# Fitting a minibinder to acetolactate synthase

This site on acetolactate synthase from Ahniella poses a mixed chemical problem. A helix and neighbouring strands present hydrophobic side chains, backbone hydrogen-bonding groups and charges of both signs. A binder has to cover this surface while making up for the water it strips from polar groups.

Target sequence: MIRQQSMRVLLRRSEGALLRLIGTVQRRGFEVTDIATHAQDHDSWLVMLKVESNRELRLLERQVEKLYDVIELIEEAPRFEHPALAAYA

The starting minibinder, 65 residues long: MDELEKLVEQFYEAYDKAKSREEFLKKASKLFDKALNSSGDEEYINKILLEYVKIYQQYIREKGQ

The two are predicted to dock like this:
Amino acid sequence: MIRQQSMRVLLRRSEGALLRLIGTVQRRGFEVTDIATHAQDHDSWLVMLKVESNRELRLLERQVEKLYDVIELIEEAPRFEHPALAAYA
Amino acid sequence: MDELEKLVEQFYEAYDKAKSREEFLKKASKLFDKALNSSGDEEYINKILLEYVKIYQQYIREKGQ
Repeated sequence: MIRQQSMRVLLRRSEGALLRLIGTVQRRGFEVTDIATHAQDHDSWLVMLKVESNRELRLLERQVEKLYDVIELIEEAPRFEHPALAAYA
Repeated sequence: MDELEKLVEQFYEAYDKAKSREEFLKKASKLFDKALNSSGDEEYINKILLEYVKIYQQYIREKGQ
């Protein structure tokens, strides 16, 4: 069963980090259907992804956590007034 | 020419020139990071990301990776 799921990632502002994250997600068999970023501070982005797959999100989360660029996964949805980011809450 | 359209053309140029997925990602990452450094508009950056997702998915299909 294909399900749309959301993932929230606190990501380092390293060159190529966003695109490496997208590449990792897609290589693991998850289709990225939406993505939004928010600049949390000088050193990090909060990245919200909507993905689709018949695989369990936990499998993706374990792989994403291993990335050097990933500080941590965020389990609680942030509150934003920006409409595009609010859709990931 | 729209800035987004120009950047998309640059992503496709990288697509055509890259000899591997890793090389494509390096080229595309530099283009994207340059756009990040020159723009503070999150909505524009998110549009770029969505276009990149489409192009990368096409790259995977065409290059067999």

All structures and binding outcomes here are computed predictions, and none has been measured. The binder meets the site with its second and third helices, and each mutant is built on and compared with the current lead, the best design so far. Target residues are always labelled as such; all others belong to the binder.

## Mutant 1

Between the starting design and a mutant with E to V at position 42 and Y to W at position 56, the better predicted binder is the starting design. On helix 3, V42 gives up hydrogen bonds to target H38 and the backbone of target A39. W56 hydrogen-bonds to target Q26, whereas tyrosine bonds to target R27. This comparison cannot divide the cost between them.

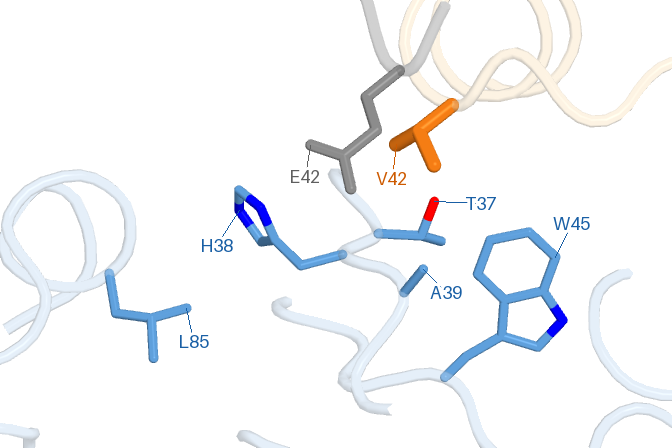
E to V at position 42, with the old side chain gray, the new one orange, and target residues including T37, H38 and A39 blue. Only one of the repeated predictions is pictured each time, with dashes for its possible hydrogen bonds; a bond that most other predictions lack is treated as absent in the text.

## Mutant 2

With L to K at position 49, predicted binding suffers greatly. L49, in the middle of helix 3, rests against target I35 and T37. The mutant cannot be placed reliably on the target, but burying a charge in this snug spot is a likely penalty.

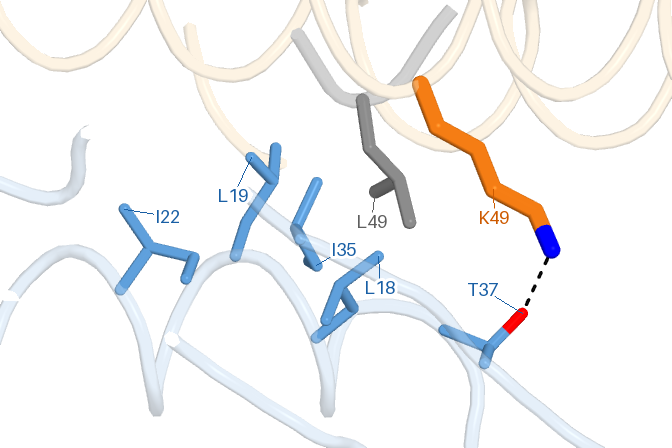
L to K at position 49, with target L18, I35 and T37.

## Mutant 3

Here is what N to Y at position 46 does: it lowers predicted affinity. N46, on helix 3, touches target A36 and hydrogen-bonds to both the backbone and side chain of target T37. The mutant's pose is uncertain, though a long aromatic side chain probably cannot reproduce the small amide's bonds.

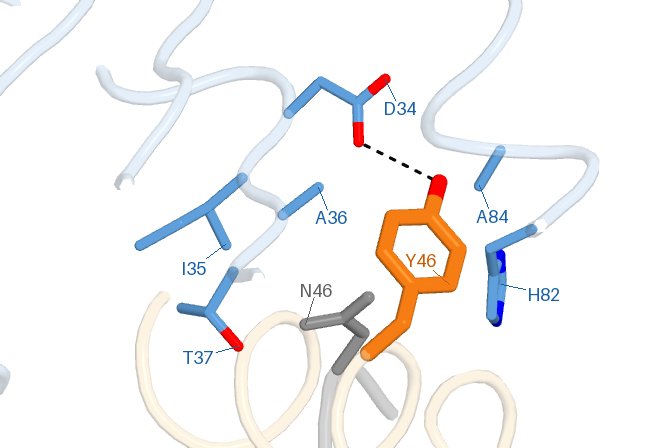
N to Y at position 46, beside target A36 and T37.

## Mutant 4

Modelled binding after L to E at position 25 is much stronger. The leucine, on helix 2, only grazes target L19, whereas glutamate forms a salt bridge with target R27. The gain plausibly comes from trading an underused hydrophobic group for a complementary charge. This mutant becomes the current lead.

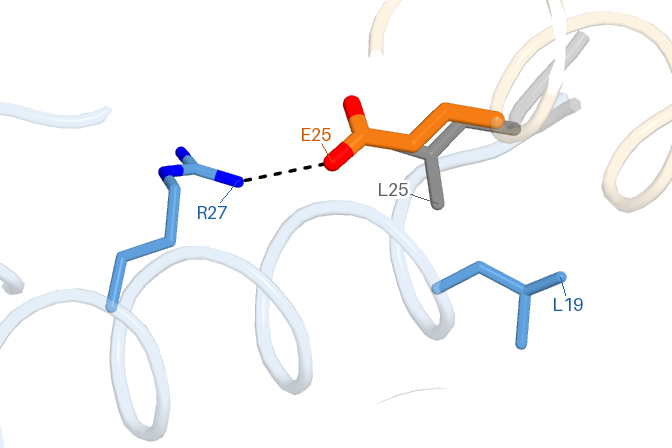
L to E at position 25, with target L19 and R27.

## Mutant 5

After Y to W at position 56, computed binding moves downward from the current lead. Y56 lies along the target helix and hydrogen-bonds to target R27. Tryptophan picks up target L19 and I22 but leaves that arginine, and Y52 loses touch with target L19. The new hydrophobic contacts apparently do not repay these losses.

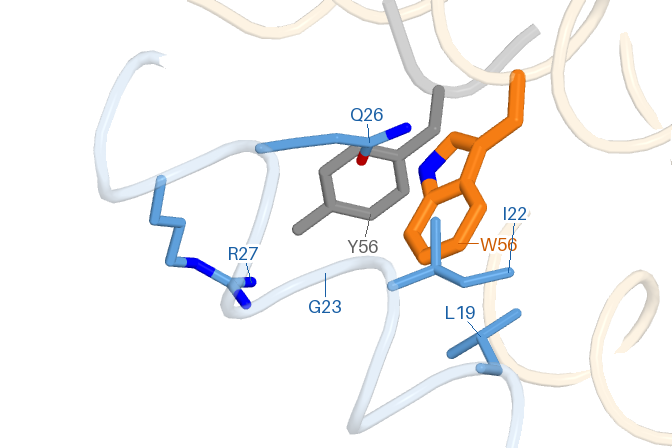
Y to W at position 56, along target L19, I22, G23, Q26 and R27.

## Mutant 6

Introduced into the current lead, E to L at position 25, L to R at position 50 and Y to R at position 52 produce a large predicted loss in binding. R50 gains a salt bridge with target D34, but the bridge from position 25 disappears, and R52 abandons tyrosine's contacts with target L19 and I22. Undoing mutant 4 probably explains part of the drop.

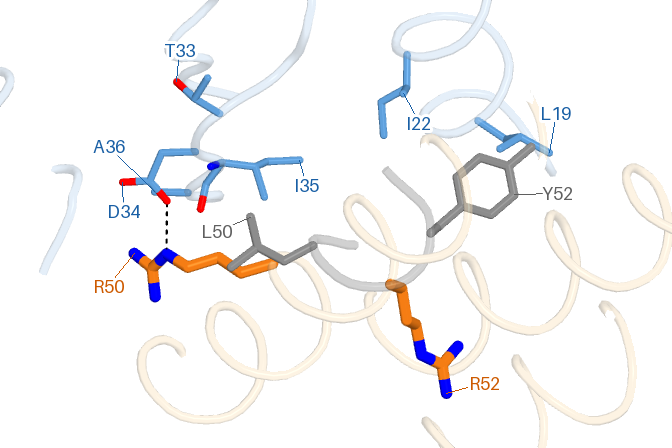
L to R at position 50 and Y to R at position 52, with target L19, I22 and D34.

## Mutant 7

Set against a mutant with L to Y at position 36, N to Y at position 46 and L to V at position 49, the current lead is by far the better predicted binder. Y36 adds a hydrogen bond to target W45, and V49 still reaches target L18 and I35. Y46 forfeits the bonds to target T37, a likely contributor given mutant 3.

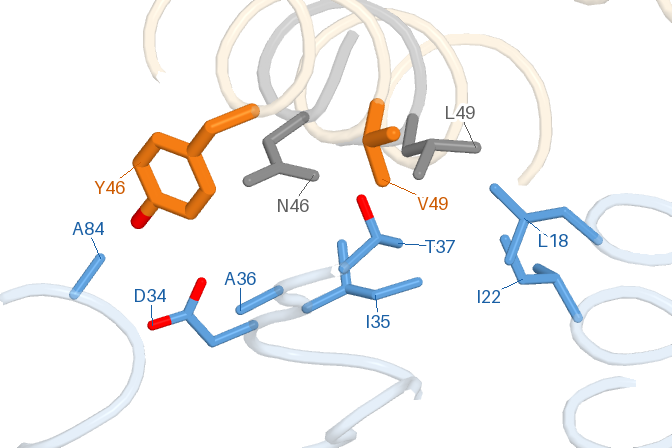
N to Y at position 46 and L to V at position 49, near target L18, I35 and T37.

## Mutant 8

With E to V at position 25, modelled binding suffers. Valine is short and uncharged, so the salt bridge to target R27 goes and no lasting contact replaces it. This supports the idea that glutamate does more than remove an awkward leucine.

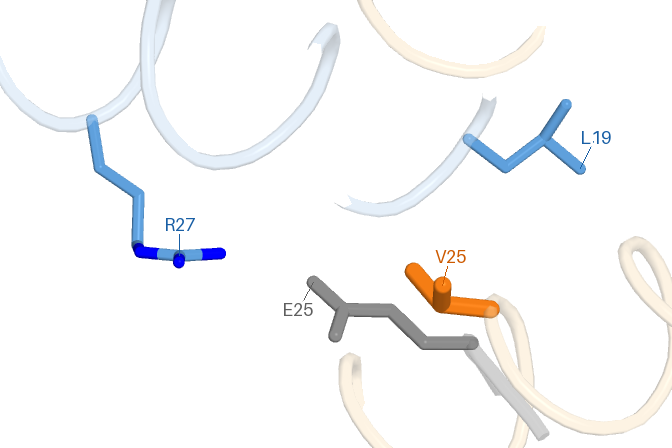
E to V at position 25, with target L19 and R27.

## Mutant 9

Together, D to A at position 33, Y to I at position 52 and V to A at position 53 lower predicted affinity. A33 loses a hydrogen bond to the backbone of target G16, I52 falls away from target L19 and I22, and A53 retains little of valine's packing against target I22 and V32. The E25 salt bridge also lapses, so no single cause stands out.

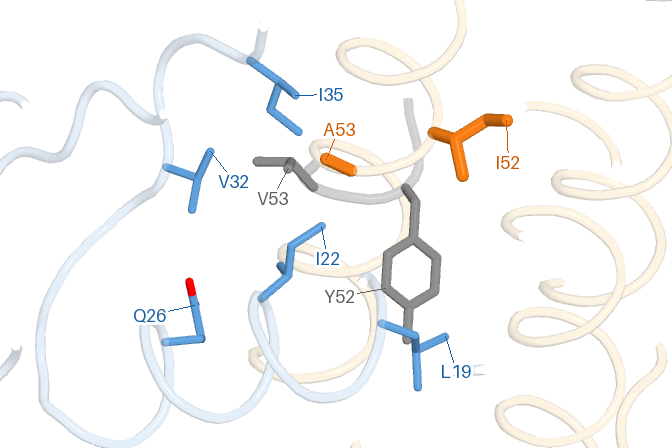
V to A at position 53 and Y to I at position 52, facing target L19, I22 and V32.

## Mutant 10

Expected binding after E to K at position 42 is about the same, and the current lead stays. Lysine only brushes target T37 and H38, losing glutamate's hydrogen bonds to target H38 and A39. Perhaps those bonds are worth little more than the bonds to water they replace.

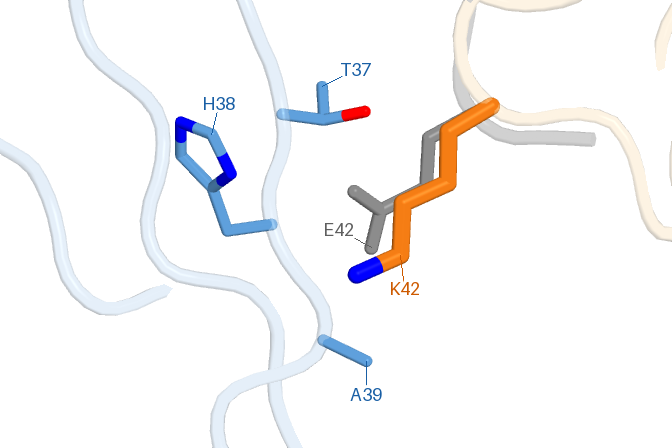
E to K at position 42, beside target T37, H38 and A39.

## Mutant 11

After F to I at position 32, D to T at position 33 and L to K at position 49, computed binding moves sharply downward. In the current lead, F32 and L49 together cover target L18, L19 and I35, while D33 bonds to target G16. No reliable mutant pose emerges. K49 is damaging alone in mutant 2, so little can be concluded about the other two mutations.

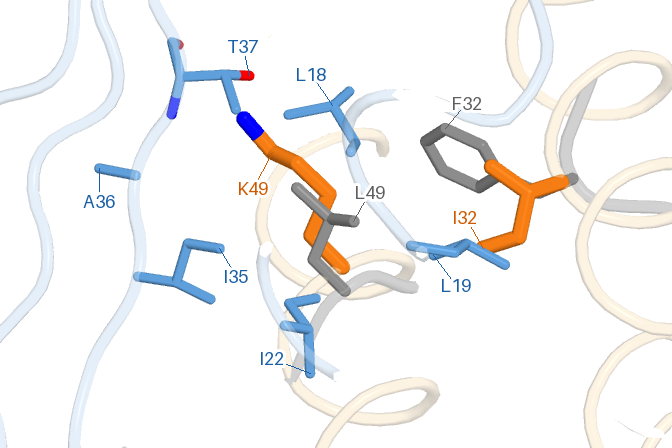
L to K at position 49 and F to I at position 32, laid onto the current lead's pose near target L18, L19 and I35.

## Mutant 12

Placed in the current lead, R to Q at position 21 and L to Q at position 49 produce a large loss in modelled binding. Q21 removes a positive charge near target R27. Q49 hydrogen-bonds to target T37 but leaves target L18, and N46 loses its bond to that threonine's side chain. Position 49 may dislike even neutral polar groups, though the pair does not isolate this.

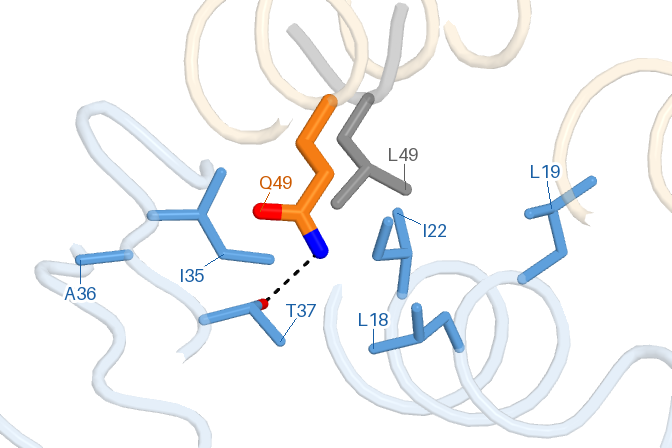
L to Q at position 49, with target L18, I35 and T37.

## Mutant 13

Of the current lead and the mutant with L to M at position 36, neither is clearly the better predicted binder. On helix 2, methionine keeps leucine's contact with target W45 and adds target L18 and T37, but the E25 salt bridge is lost. These shifts may cancel, and leucine is kept.

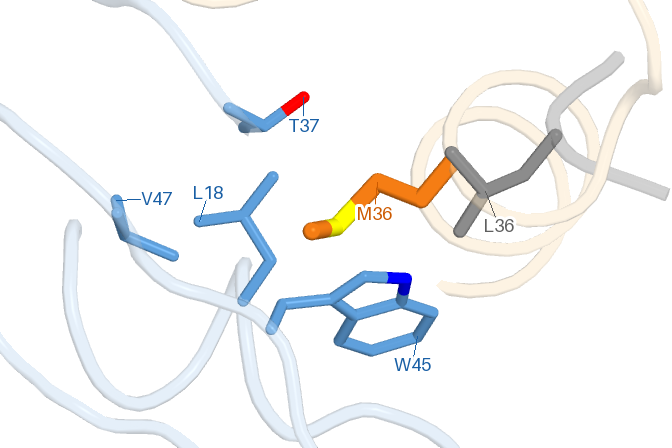
L to M at position 36, with the old binder laid onto the new pose near target L18, T37 and W45.

## Mutant 14

With E to Q at position 25, predicted binding suffers. Glutamine hydrogen-bonds to the backbone of target L19 instead of pairing with target R27. Because it has nearly glutamate's shape, this is the cleanest sign that the charge itself matters.

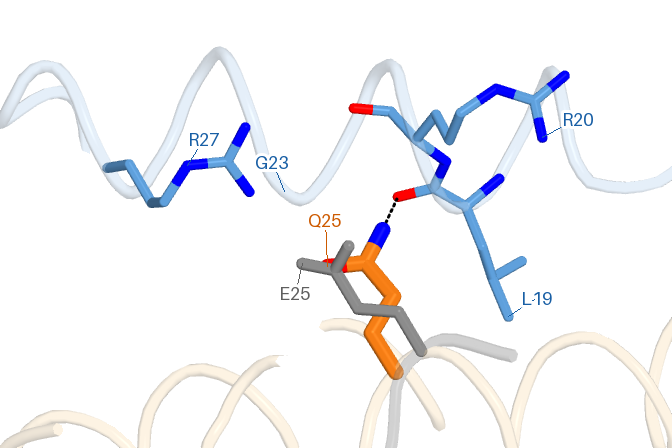
E to Q at position 25, among target L19, R20, G23 and R27.

## Mutant 15

Combining L to F at position 36 with N to W at position 46 greatly lowers expected affinity. F36 still leans on target W45. W46 touches target A36, H82 and A84 but loses the hydrogen bonds to target T37. As with tyrosine, bulk seems a poor substitute for them, although F36 may share the cost.

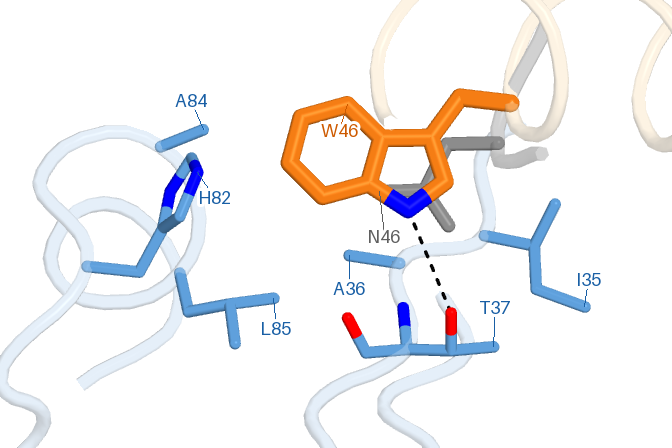
N to W at position 46, with target A36, T37, H82 and A84.

## Mutant 16

Predicted binding after L to A at position 36, E to W at position 42 and N to I at position 46 is much weaker. The original side chains contact target W45 and hydrogen-bond along target T37, H38 and A39. The mutations plausibly loosen this whole patch, but without a dependable pose the new contacts are unknown.

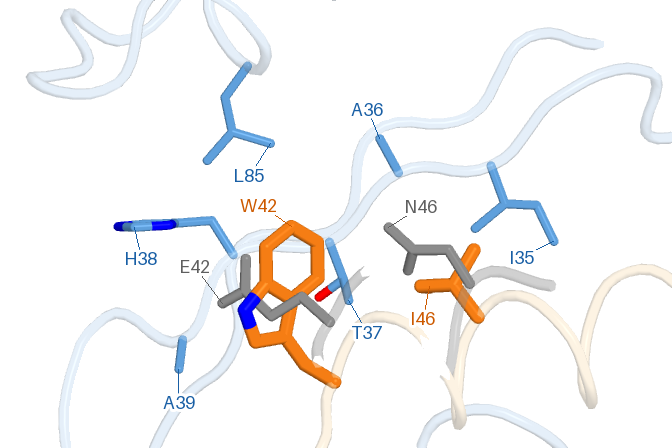
N to I at position 46 and E to W at position 42, along target T37, H38 and A39.

## Mutant 17

After L to R at position 50 and V to I at position 53, computed binding moves upward. Where leucine simply rests on the target strand, R50 forms a salt bridge with target D34 and a hydrogen bond to the backbone of target I35. I53, one carbon larger than valine, keeps target I22 and V32 and extends across target T33, D34 and I35. Either mutation could supply the gain, and both enter the current lead.

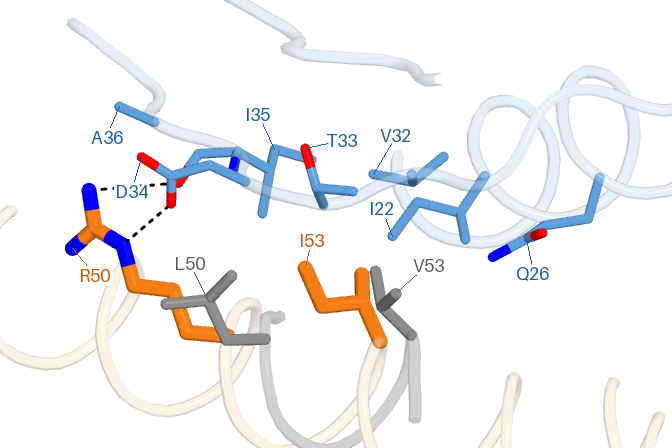
V to I at position 53 and L to R at position 50, with target I22, V32, D34 and I35.

## Mutant 18

Added to the current lead, R to D at position 21, S to N at position 39 and D to E at position 41 produce a predicted gain in binding. On helix 2, D21 replaces a like-charge encounter with target R27 by a salt bridge. Loop positions 39 and 41 make no persistent target contact before or after, so D21 is the likeliest cause, though it is not tested alone. All three are carried forward.

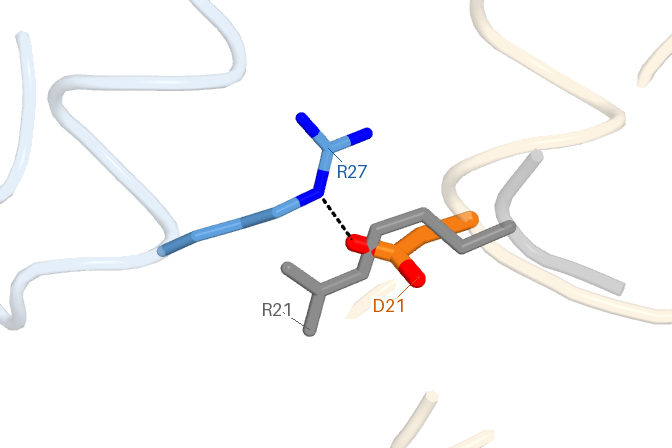
R to D at position 21, beside target R27.

## Mutant 19

Compared with a mutant carrying S to H at position 29, L to W at position 36 and E to S at position 42, the current lead is much the better predicted binder. H29 still touches target L19, although E25 no longer does. W36 spreads from target W45 onto target R13, S14 and E15, and S42 loses glutamate's hydrogen bonds. Mutant 10 tolerates that last loss, so added bulk is a suspect, but the contacts do not explain so large a drop.

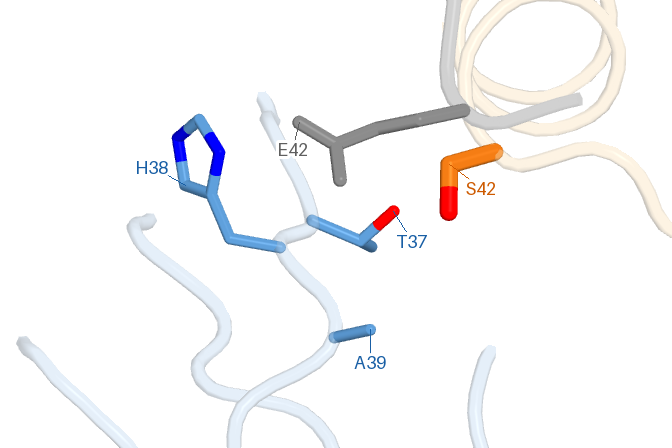
E to S at position 42, near target T37, H38 and A39.

## What this target wants from a binder

The best design is mutant 18, which has a confidently modelled interface and is predicted to bind far better than the start. Its new residues are D21, E25, N39, E41, R50 and I53.

Final sequence: MDELEKLVEQFYEAYDKAKSDEEFEKKASKLFDKALNSNGEEEYINKILREYIKIYQQYIREKGQ

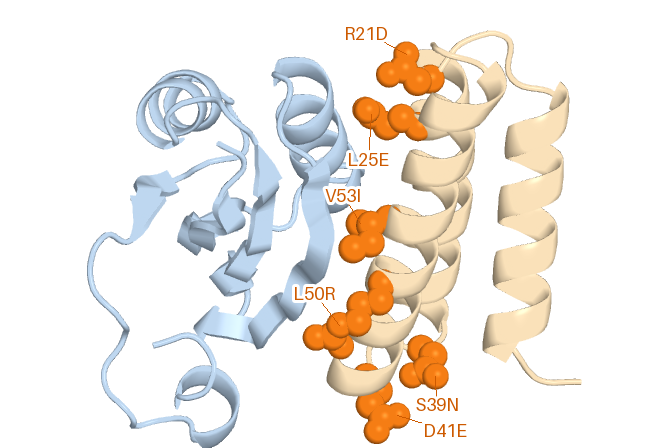
The whole final complex, with the target pale blue, the binder pale orange and side chains that differ from the start as orange spheres.

The predictions favor a hydrophobic centre, with F32, L49, Y52 and I53 covering target L18, L19, I22, V32 and I35. The evidence is most direct for leucine at position 49, since the others change only in combinations. Nearby, leucine or methionine at position 36 suits target W45.

Around that centre, they favor matched polar groups. Target R27 draws the acidic D21, E22 and E25, with E25 the best supported, while target D34 pairs with R50. Position 46 prefers the small amide that bonds to target T37, and position 56 prefers tyrosine to tryptophan. Position 42 looks less demanding, as it tolerates a charge reversal.

They disfavor lysine, and probably other polar residues, at position 49, uncharged residues at position 25, and bulky or hydrophobic replacements for N46. Aromatic residues at position 36 and replacements for Y52 also deserve caution, although they appear only alongside other mutations.